Interviewer: The target is a single-stranded DNA-specific exonuclease from Gammaproteobacteria: MLARGGQMFPEPLFDGHFRLLQQRLVGERHLKVMVEPVGGGPLLDGIAFNVDTALWPDNGVREVQLAYKLDINEFRGNRSLQIIIDNIWPI

The starting antibody Fv, with heavy (HC) and light (LC) chains each numbered sequentially, is: VH: QVQLQQSGAEVMKPGASVKISCKGTGYLSNNDFTEWVKQRPGHGLERIGEISMRYGFTNYNEKFRGKATFTADKSSKTAYMQLSSLTSEDSAVYYCARRPIFDDDEVYWGQGTSVTVSS VL: DVLMTQTPLSLPVSLGDQASISCRSSQSILESLQNSDFEWYLQKPGQSPKLLIYKVSDRASGVPDRFSGSGSGTDFTLKISRVEAEDLGVYYCFQSNYNPATFGGGTKLEIK

Computed backbone of the complex, before any changes:
């Protein structure tokens, strides 16, 4: 969702088609994933907060459409790019 | 170096409420969860639930629904747990733990907060 | 809830012994597209719990290689190849694969 407050926009929302390489629940209802863009690109770690645990994880799903934001994670002095998934759909 | 500092020990009367804080220092991602754990002598470790630091989504063990309430202030890297309607069953050491979402090899623990409920 | 049953409840050892601690879950811990959410913790006397093993068998940061985890399905094992004094305390298994996440009842490792 884009919001306009004064002259600023919120973080861009992206969408894309990804291979779902890994998925697991963390924190009981958040889906941690490893994905690869179908058209090529780097592997990306991601998290979808507050998923429907009746639907996810689903080991039969190999590809997904994502709506997501980019995020920088810093750990032990290293920075990496990850995605925060707003919506996830099986393909 | 990441550290979690919990608020001090509390001696409370039955029926009262108490709020325990868990303040993180050092680098901590807003993507982390803060988890809460109860330890009574003879009962081991019991998971109360968790809160997402980024969005404040909560998940409670149903046993503690209505007993425990989580809040978080991601700008101060502080999570809170309120225990309501205290009884002697609530006397325990309570821990917070902070789990990095993308780095599975670490979990940071607070030092524990002793809550004693006495008549 | 998933019940995590640890055996033994108490494990007296001499320093230098091998030690083995078992954890059995009431439901199979899933290992599908990613490693299971199965962990081992050590709580030394007077201290907070500390992560030893994650994803069944991976050692956490700073954990010596005398600790090893193994298992699948419902049966999991923590082994200590040569017990040292710093290893004494209570060991807990933990699953977060099913809601709610649950700990085992604990195994106290103590000197004979």
């Amino acid at each position: 969702m884009l919001a306009r407050g004064g002259q600023m926009f919120p973080e861009p929302l992206f969408d894309g088609h990804f291979r779902l390489l890994q998925q697991r629940l963390v924190g009981e209802r958040h889906l941690k994933v490893m994905v690869e863009p179908v058209g090529g690109g780097p592997l990306l770690d991601g998290i979808a907060f507050n998923v429907d645990t009746a639907l996810w994880p689903d080991n039969g799903v190999r590809e997904v459409q994502l709506a997501y934001k980019l995020d920088i994670n810093e750990f032990r002095g290293n920075r990496s790019l990850q995605i925060i998934i707003d919506n996830i759909w099986p393909i | 170096q990441v550290q979690l500092q919990q608020s001090g020990a509390e001696v409370m009367k039955p029926g009262a409420s108490v709020k325990i804080s868990c303040k993180g220092t050092g680098y901590l991602s807003n993507n982390d969860f803060t988890e809460w754990v109860k330890q009574r002598p003879g009962h081991g470790l019991e998971r109360i639930g968790e809160i997402s630091m980024r969005y404040g989504f909560t998940n409670y063990n149903e046993k503690f629904r209505g007993k425990a309430t989580f809040t978080a202030d991601k700008s101060s890297k502080t999570a809170y747990m309120q225990l309501s309607s205290l009884t002697s069953e609530d006397s325990a050491v309570y821990y917070c733990a902070r789990r990095p979402i993308f780095d599975d090899d670490e979990v940071y623990w607070g030092q524990g907060t002793s809550v004693t409920v006495s008549s | 809830d998933v019940l995590m049953t640890q055996t033994p409840l108490s494990l007296p050892v001499s320093l230098g012994d091998q030690a083995s601690i078992s954890c059995r879950s009431s439901q199979s811990i899933l290992e599908s597209l990613q490693n299971s959410d199965f962990e081992w913790y050590l709580q030394k006397p007077g201290q907070s719990p500390k992560l030893l093993i994650y994803k069944v068998s991976d050692r956490a940061s700073g954990v010596p290689d005398r600790f090893s985890g193994s298992g699948s399905g419902t049966d999991f094992t923590l082994k200590i190849s040569r017990v040292e004094a710093e290893d004494l305390g209570v060991y807990y298994c933990f699953q977060s694969n099913y809601n709610p996440a649950t700990f085992g009842g604990g195994t106290k490792l103590e000197i004979k």

Designer: Every structure and effect on binding here is a model's prediction, with no assay behind it.

Interviewer: Is HC F102Q favourable or unfavourable for predicted binding?

Designer: Unfavourable. A CDR-H3 aromatic ring becomes a polar amide, but neither version docks convincingly, so contacts can't tell us why.

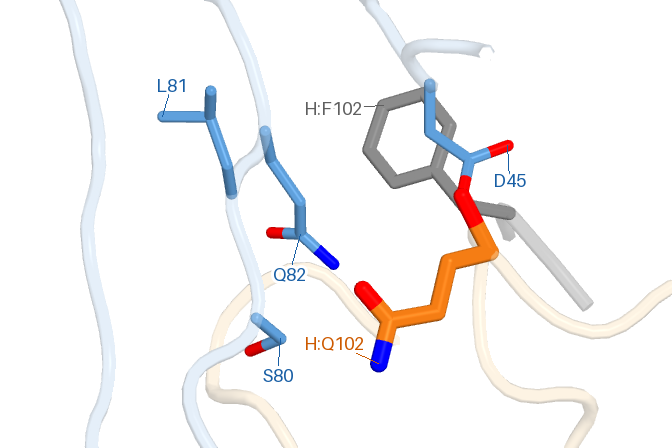
HC F102Q near target D45, S80, L81 and Q82, with the old binder overlaid on the new pose, old side chain gray, new orange and target blue. Only one of the repeated predictions is pictured each time, with dashes for its possible hydrogen bonds; only those that persist from model to model count as bonds in the text.

Interviewer: Would HC I101K be a gain or a loss?

Designer: A predicted loss. It replaces a hydrophobic CDR-H3 residue with a positive one, again without a reliable pose to interpret.

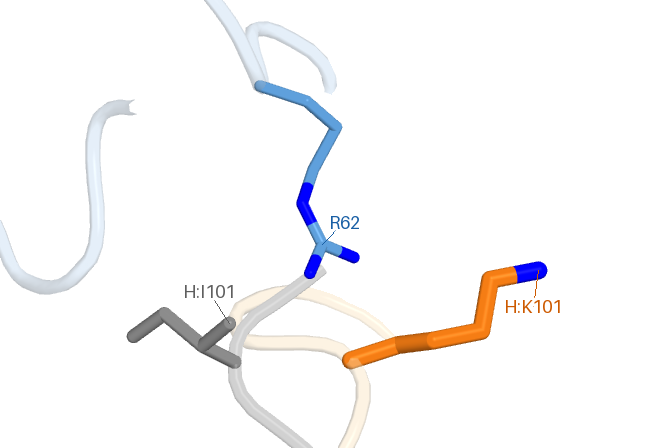
HC I101K near target R62, with the old binder overlaid on the new pose.

Interviewer: What's the likely effect of HC T58D/D104S?

Designer: A loss in modelled binding. CDR-H2 gains a negative charge and CDR-H3 loses one, but the docking stays uncertain. The starting design remains the current lead.

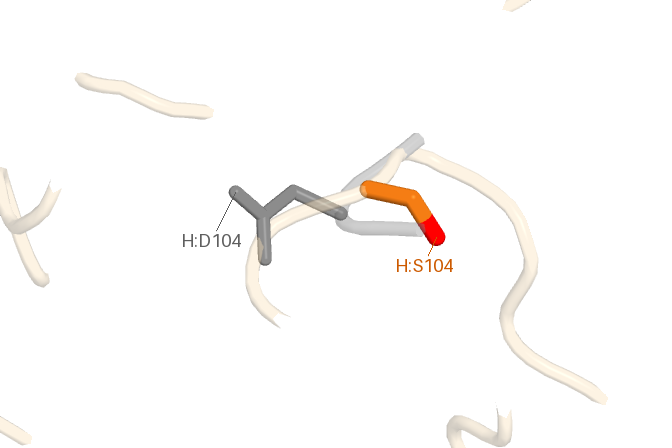
HC D104S, overlaid, with no target residue close enough to draw.

Interviewer: Hypothetically, would LC D37N make binding worse or better?

Designer: Better, as predicted, and it becomes the current lead. There is now a credible pose, in which this CDR-L1 asparagine rests against target R24 and hydrogen-bonds to it and to the target's L25 backbone. An amide can donate hydrogen bonds as well as accept them, which may suit this spot better than aspartate.

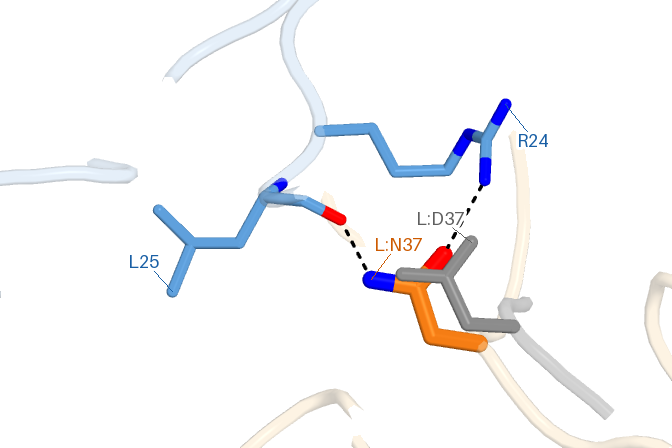
LC D37N beside target R24 and L25.

Interviewer: Is predicted binding diminished in the HC N31H/F57V mutant?

Designer: No, it is enhanced, and both substitutions carry forward. In CDR-H1, histidine keeps asparagine's hydrogen bond to target D71 and adds packing against target D71 and N73. In CDR-H2, the smaller valine still meets target F49. Elsewhere, HC D105 gains a salt bridge to target R76 as HC Y108 loses its hydrogen bond there. The histidine ring may help, but the two effects can't be separated.

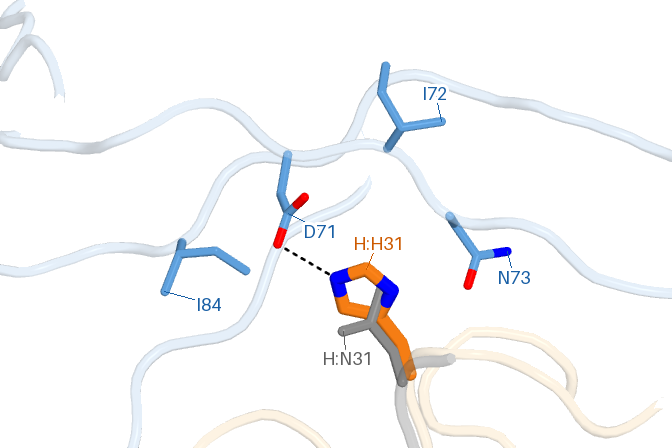
HC N31H beside target D71, I72, N73 and I84.

Interviewer: Is HC Y55F/F102W favourable or unfavourable?

Designer: Favourable in the model, making this the current lead. Without its hydroxyl, CDR-H2 residue 55 trades a hydrogen bond to target D71 for packing, while staying against target F49 and I84. Tryptophan keeps phenylalanine's contacts with target D45, G46, I47, N73 and Q82, and also reaches target K32. A broader ring plausibly covers these strands better, though either substitution could be responsible.

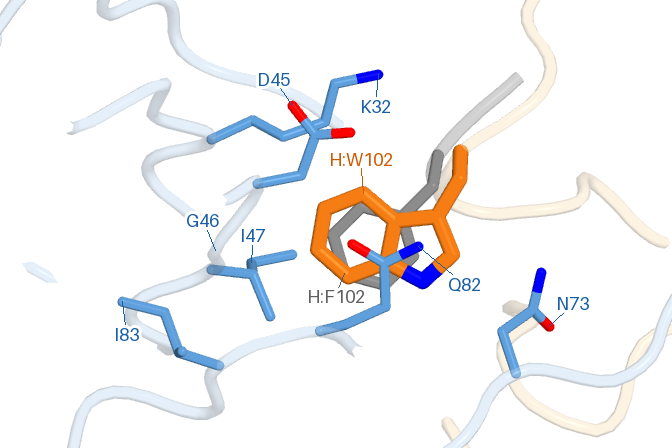
HC F102W among target K32, D45, G46, I47, N73, Q82 and I83.

Interviewer: Would HC E50D/LC A101S be a gain or a loss?

Designer: A large predicted loss. The shorter CDR-H2 acid keeps its hydrogen bond to target H30, but loses packing against target G27 and E28 and a bond to the latter's backbone. The CDR-L3 serine retains a backbone hydrogen bond to target E28 and adds packing. Lost reach may outweigh relief from that nearby negative charge, though serine could share the blame.

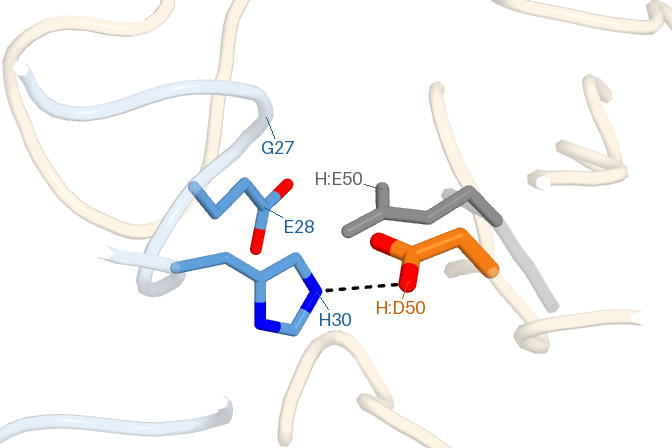
HC E50D beside target G27, E28 and H30.

Interviewer: What's the likely effect of HC N30D?

Designer: Weaker binding is expected. This CDR-H1 asparagine hydrogen-bonds to the target backbone at I72 and E74 and lies against target N73, whereas aspartate holds no lasting contact. The site probably needs the amide's hydrogen-bond donor.

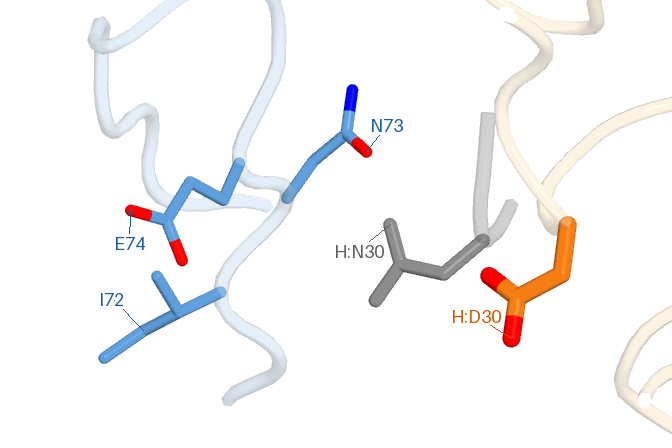
HC N30D beside target I72, N73 and E74.

Interviewer: Would HC I101W/LC N35D make binding worse or better?

Designer: Far worse, by prediction. The isoleucine sits against target I47, with a backbone hydrogen bond to target K32, and the CDR-L1 asparagine touches target R24. The mutant can't be placed reliably, so crowding by tryptophan is only a guess.

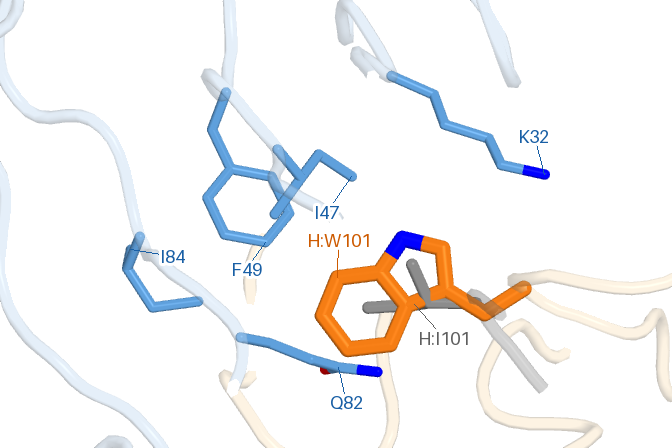
HC I101W with target K32, I47, F49, Q82 and I84.

Interviewer: Is binding diminished in HC S29E/E106D?

Designer: No, predicted binding is about the same, and the current lead stays. CDR-H1 residue 29 loses its hydrogen bond to target N73 but still touches target F75. Shortening CDR-H3 residue 106 breaks a salt bridge to target R76. Those links may be dispensable, or offset by new packing between LC N99 and target R29.

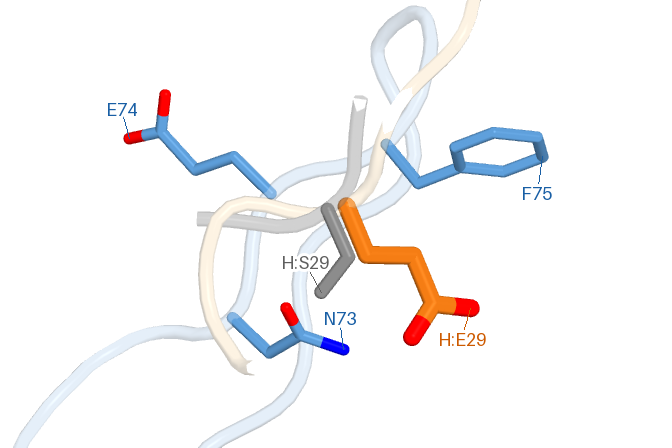
HC S29E beside target N73, E74 and F75.

Interviewer: Is LC S96I favourable or unfavourable?

Designer: Strongly unfavourable in the model. The CDR-L3 serine only grazes target L25 and G27, and isoleucine only grazes target R24 and E28, so contacts don't explain it. Perhaps the loop can't accommodate a branched hydrophobic group.

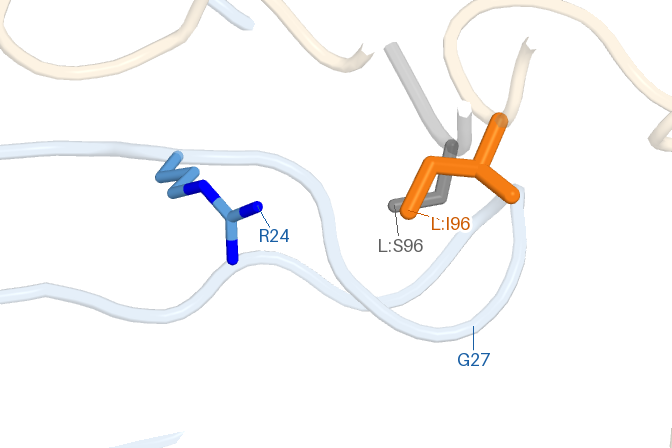
LC S96I near target R24 and G27.

Interviewer: Would HC H31N/E106D be a gain or a loss?

Designer: A large computed loss. Asparagine keeps the hydrogen bond to target D71, but gives up histidine's packing against target D71, N73 and Q82 and its bond to the target's I72 backbone. The salt bridge to target R76 also goes. Since HC E106D is tolerated alongside HC S29E, histidine's removal is the likelier cause.

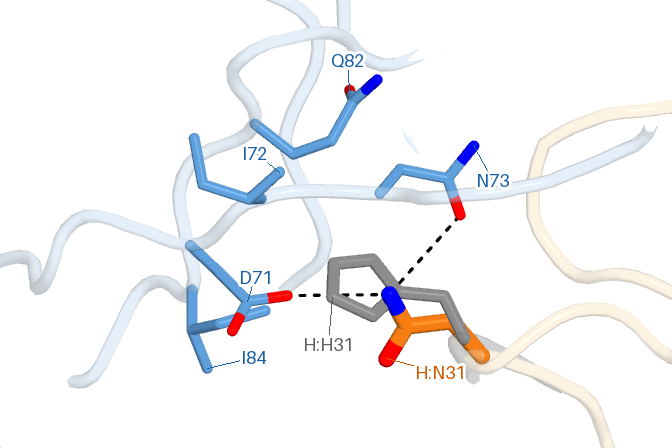
HC H31N beside target D71, I72, N73, Q82 and I84.

Interviewer: What's the likely effect of LC N99G?

Designer: A loss in predicted binding. This CDR-L3 asparagine leans on target E28, which glycine hardly reaches. Glycine may also loosen the loop, and contacts shift as far away as HC H31.

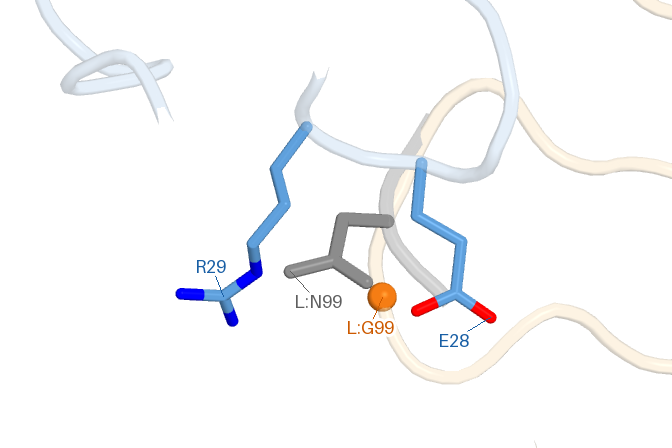
LC N99G beside target E28 and R29.

Interviewer: Hypothetically, would HC H31I/LC N35Y bind worse or better?

Designer: Far worse, the model says. Tyrosine touches target R24 just as asparagine does, but isoleucine keeps none of histidine's contacts, and neighbouring HC S29 and N30 lose hydrogen bonds too. That suggests hydrophobic bulk can't replace the polar ring, although tyrosine may contribute.

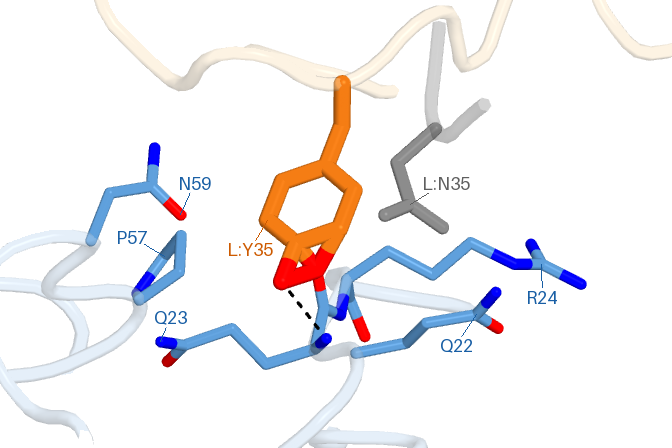
LC N35Y, overlaid, near target Q22, Q23, R24, P57 and N59.

Interviewer: Is binding diminished in HC D104Q?

Designer: Yes, it is predicted to fall. This CDR-H3 aspartate forms salt bridges with target R24 and K32, while neutral glutamine merely brushes them. The negative charge appears to matter here.

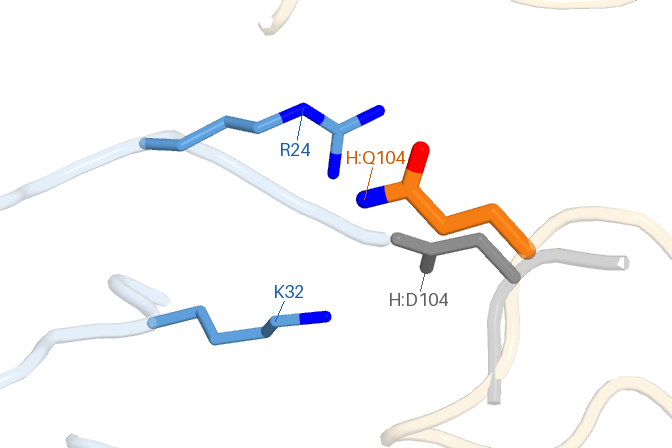
HC D104Q beside target R24 and K32.

Interviewer: Is HC T58I favourable or unfavourable?

Designer: Strongly favourable by prediction, and it becomes the current lead. Its own contacts don't explain that: threonine skims target N50, and isoleucine has no stable partner on the target. Elsewhere, HC I101 gains packing against target F49, LC S96 forms a backbone-to-backbone hydrogen bond with target E28, and LC N99 bonds to target R29, while some HC packing is lost. The substitution may act indirectly, by changing how the loops sit.

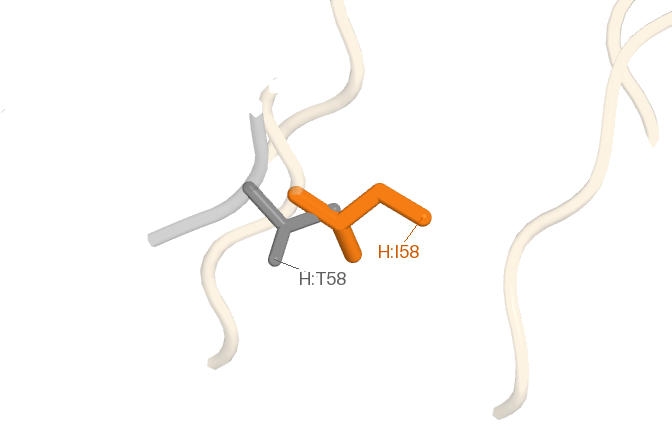
HC T58I, with no target residue close enough to draw.

Interviewer: Would HC F55G be a gain or a loss?

Designer: A large predicted loss. Removing the ring gives up packing against target F49 and I84, and HC S29 and N30 lose contacts as well. HC H31 and W102 now reach target I84, but apparently can't replace phenylalanine on this hydrophobic patch.

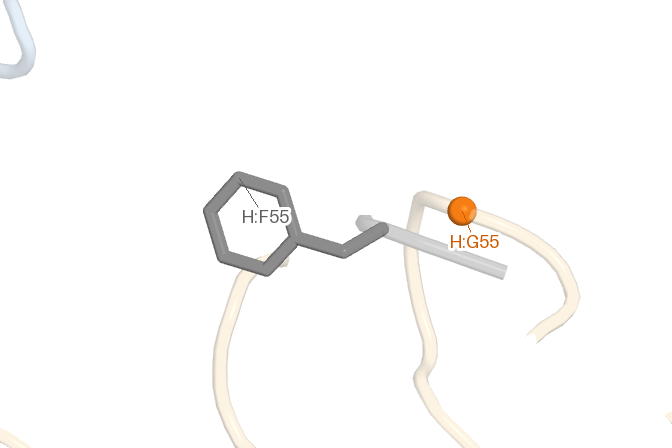
HC F55G, overlaid, with no target residue close enough to draw.

Interviewer: What's the likely effect of HC E106D/LC P100A?

Designer: No real change in modelled binding, so neither is kept. The salt bridge to target R76 again disappears without evident cost, and both proline and alanine in CDR-L3 scarcely meet target E28.

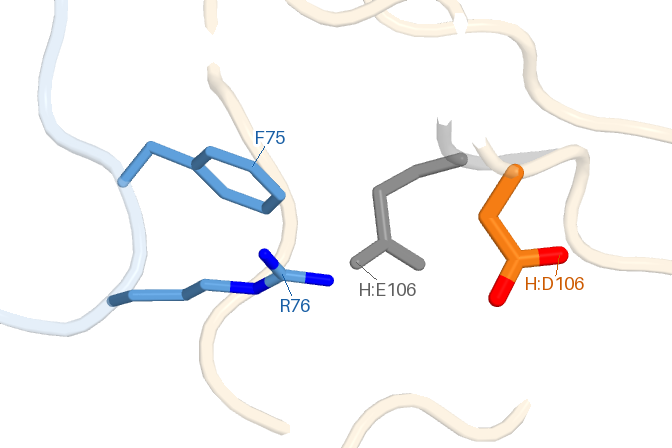
HC E106D near target F75 and R76.

Interviewer: Which design comes out best overall?

Designer: The one carrying HC N31H/Y55F/F57V/T58I/F102W and LC D37N. It has a confidently modelled interface and is predicted to bind far better than the start: VH: QVQLQQSGAEVMKPGASVKISCKGTGYLSNHDFTEWVKQRPGHGLERIGEISMRFGVINYNEKFRGKATFTADKSSKTAYMQLSSLTSEDSAVYYCARRPIWDDDEVYWGQGTSVTVSS VL: DVLMTQTPLSLPVSLGDQASISCRSSQSILESLQNSNFEWYLQKPGQSPKLLIYKVSDRASGVPDRFSGSGSGTDFTLKISRVEAEDLGVYYCFQSNYNPATFGGGTKLEIK

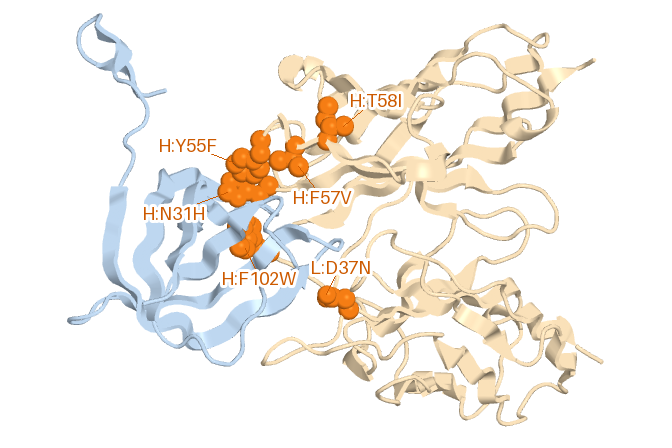
The final complex, with the target pale blue, the binder pale orange and the substituted side chains as orange spheres.

Interviewer: So what does this target want from a binder?

Designer: The predictions favour rings against its strands: phenylalanine at HC 55 over target F49 and I84 and, judging from paired substitutions, tryptophan at HC 102 and histidine at HC 31. They favour neutral amides at HC 30 and LC 37 to bond with the target backbone, asparagine at LC 99 beside target E28 and R29, and an acid at HC 104 for target R24 and K32. Isoleucine is preferred at HC 58 despite making no steady contact. Glutamate at HC 50 and isoleucine at HC 101 look worth keeping, while the HC 106 salt bridge seems optional.

They argue against aspartate in place of those backbone-bonding amides, glycine where a side chain supplies packing, and a bulky residue such as isoleucine at LC 96.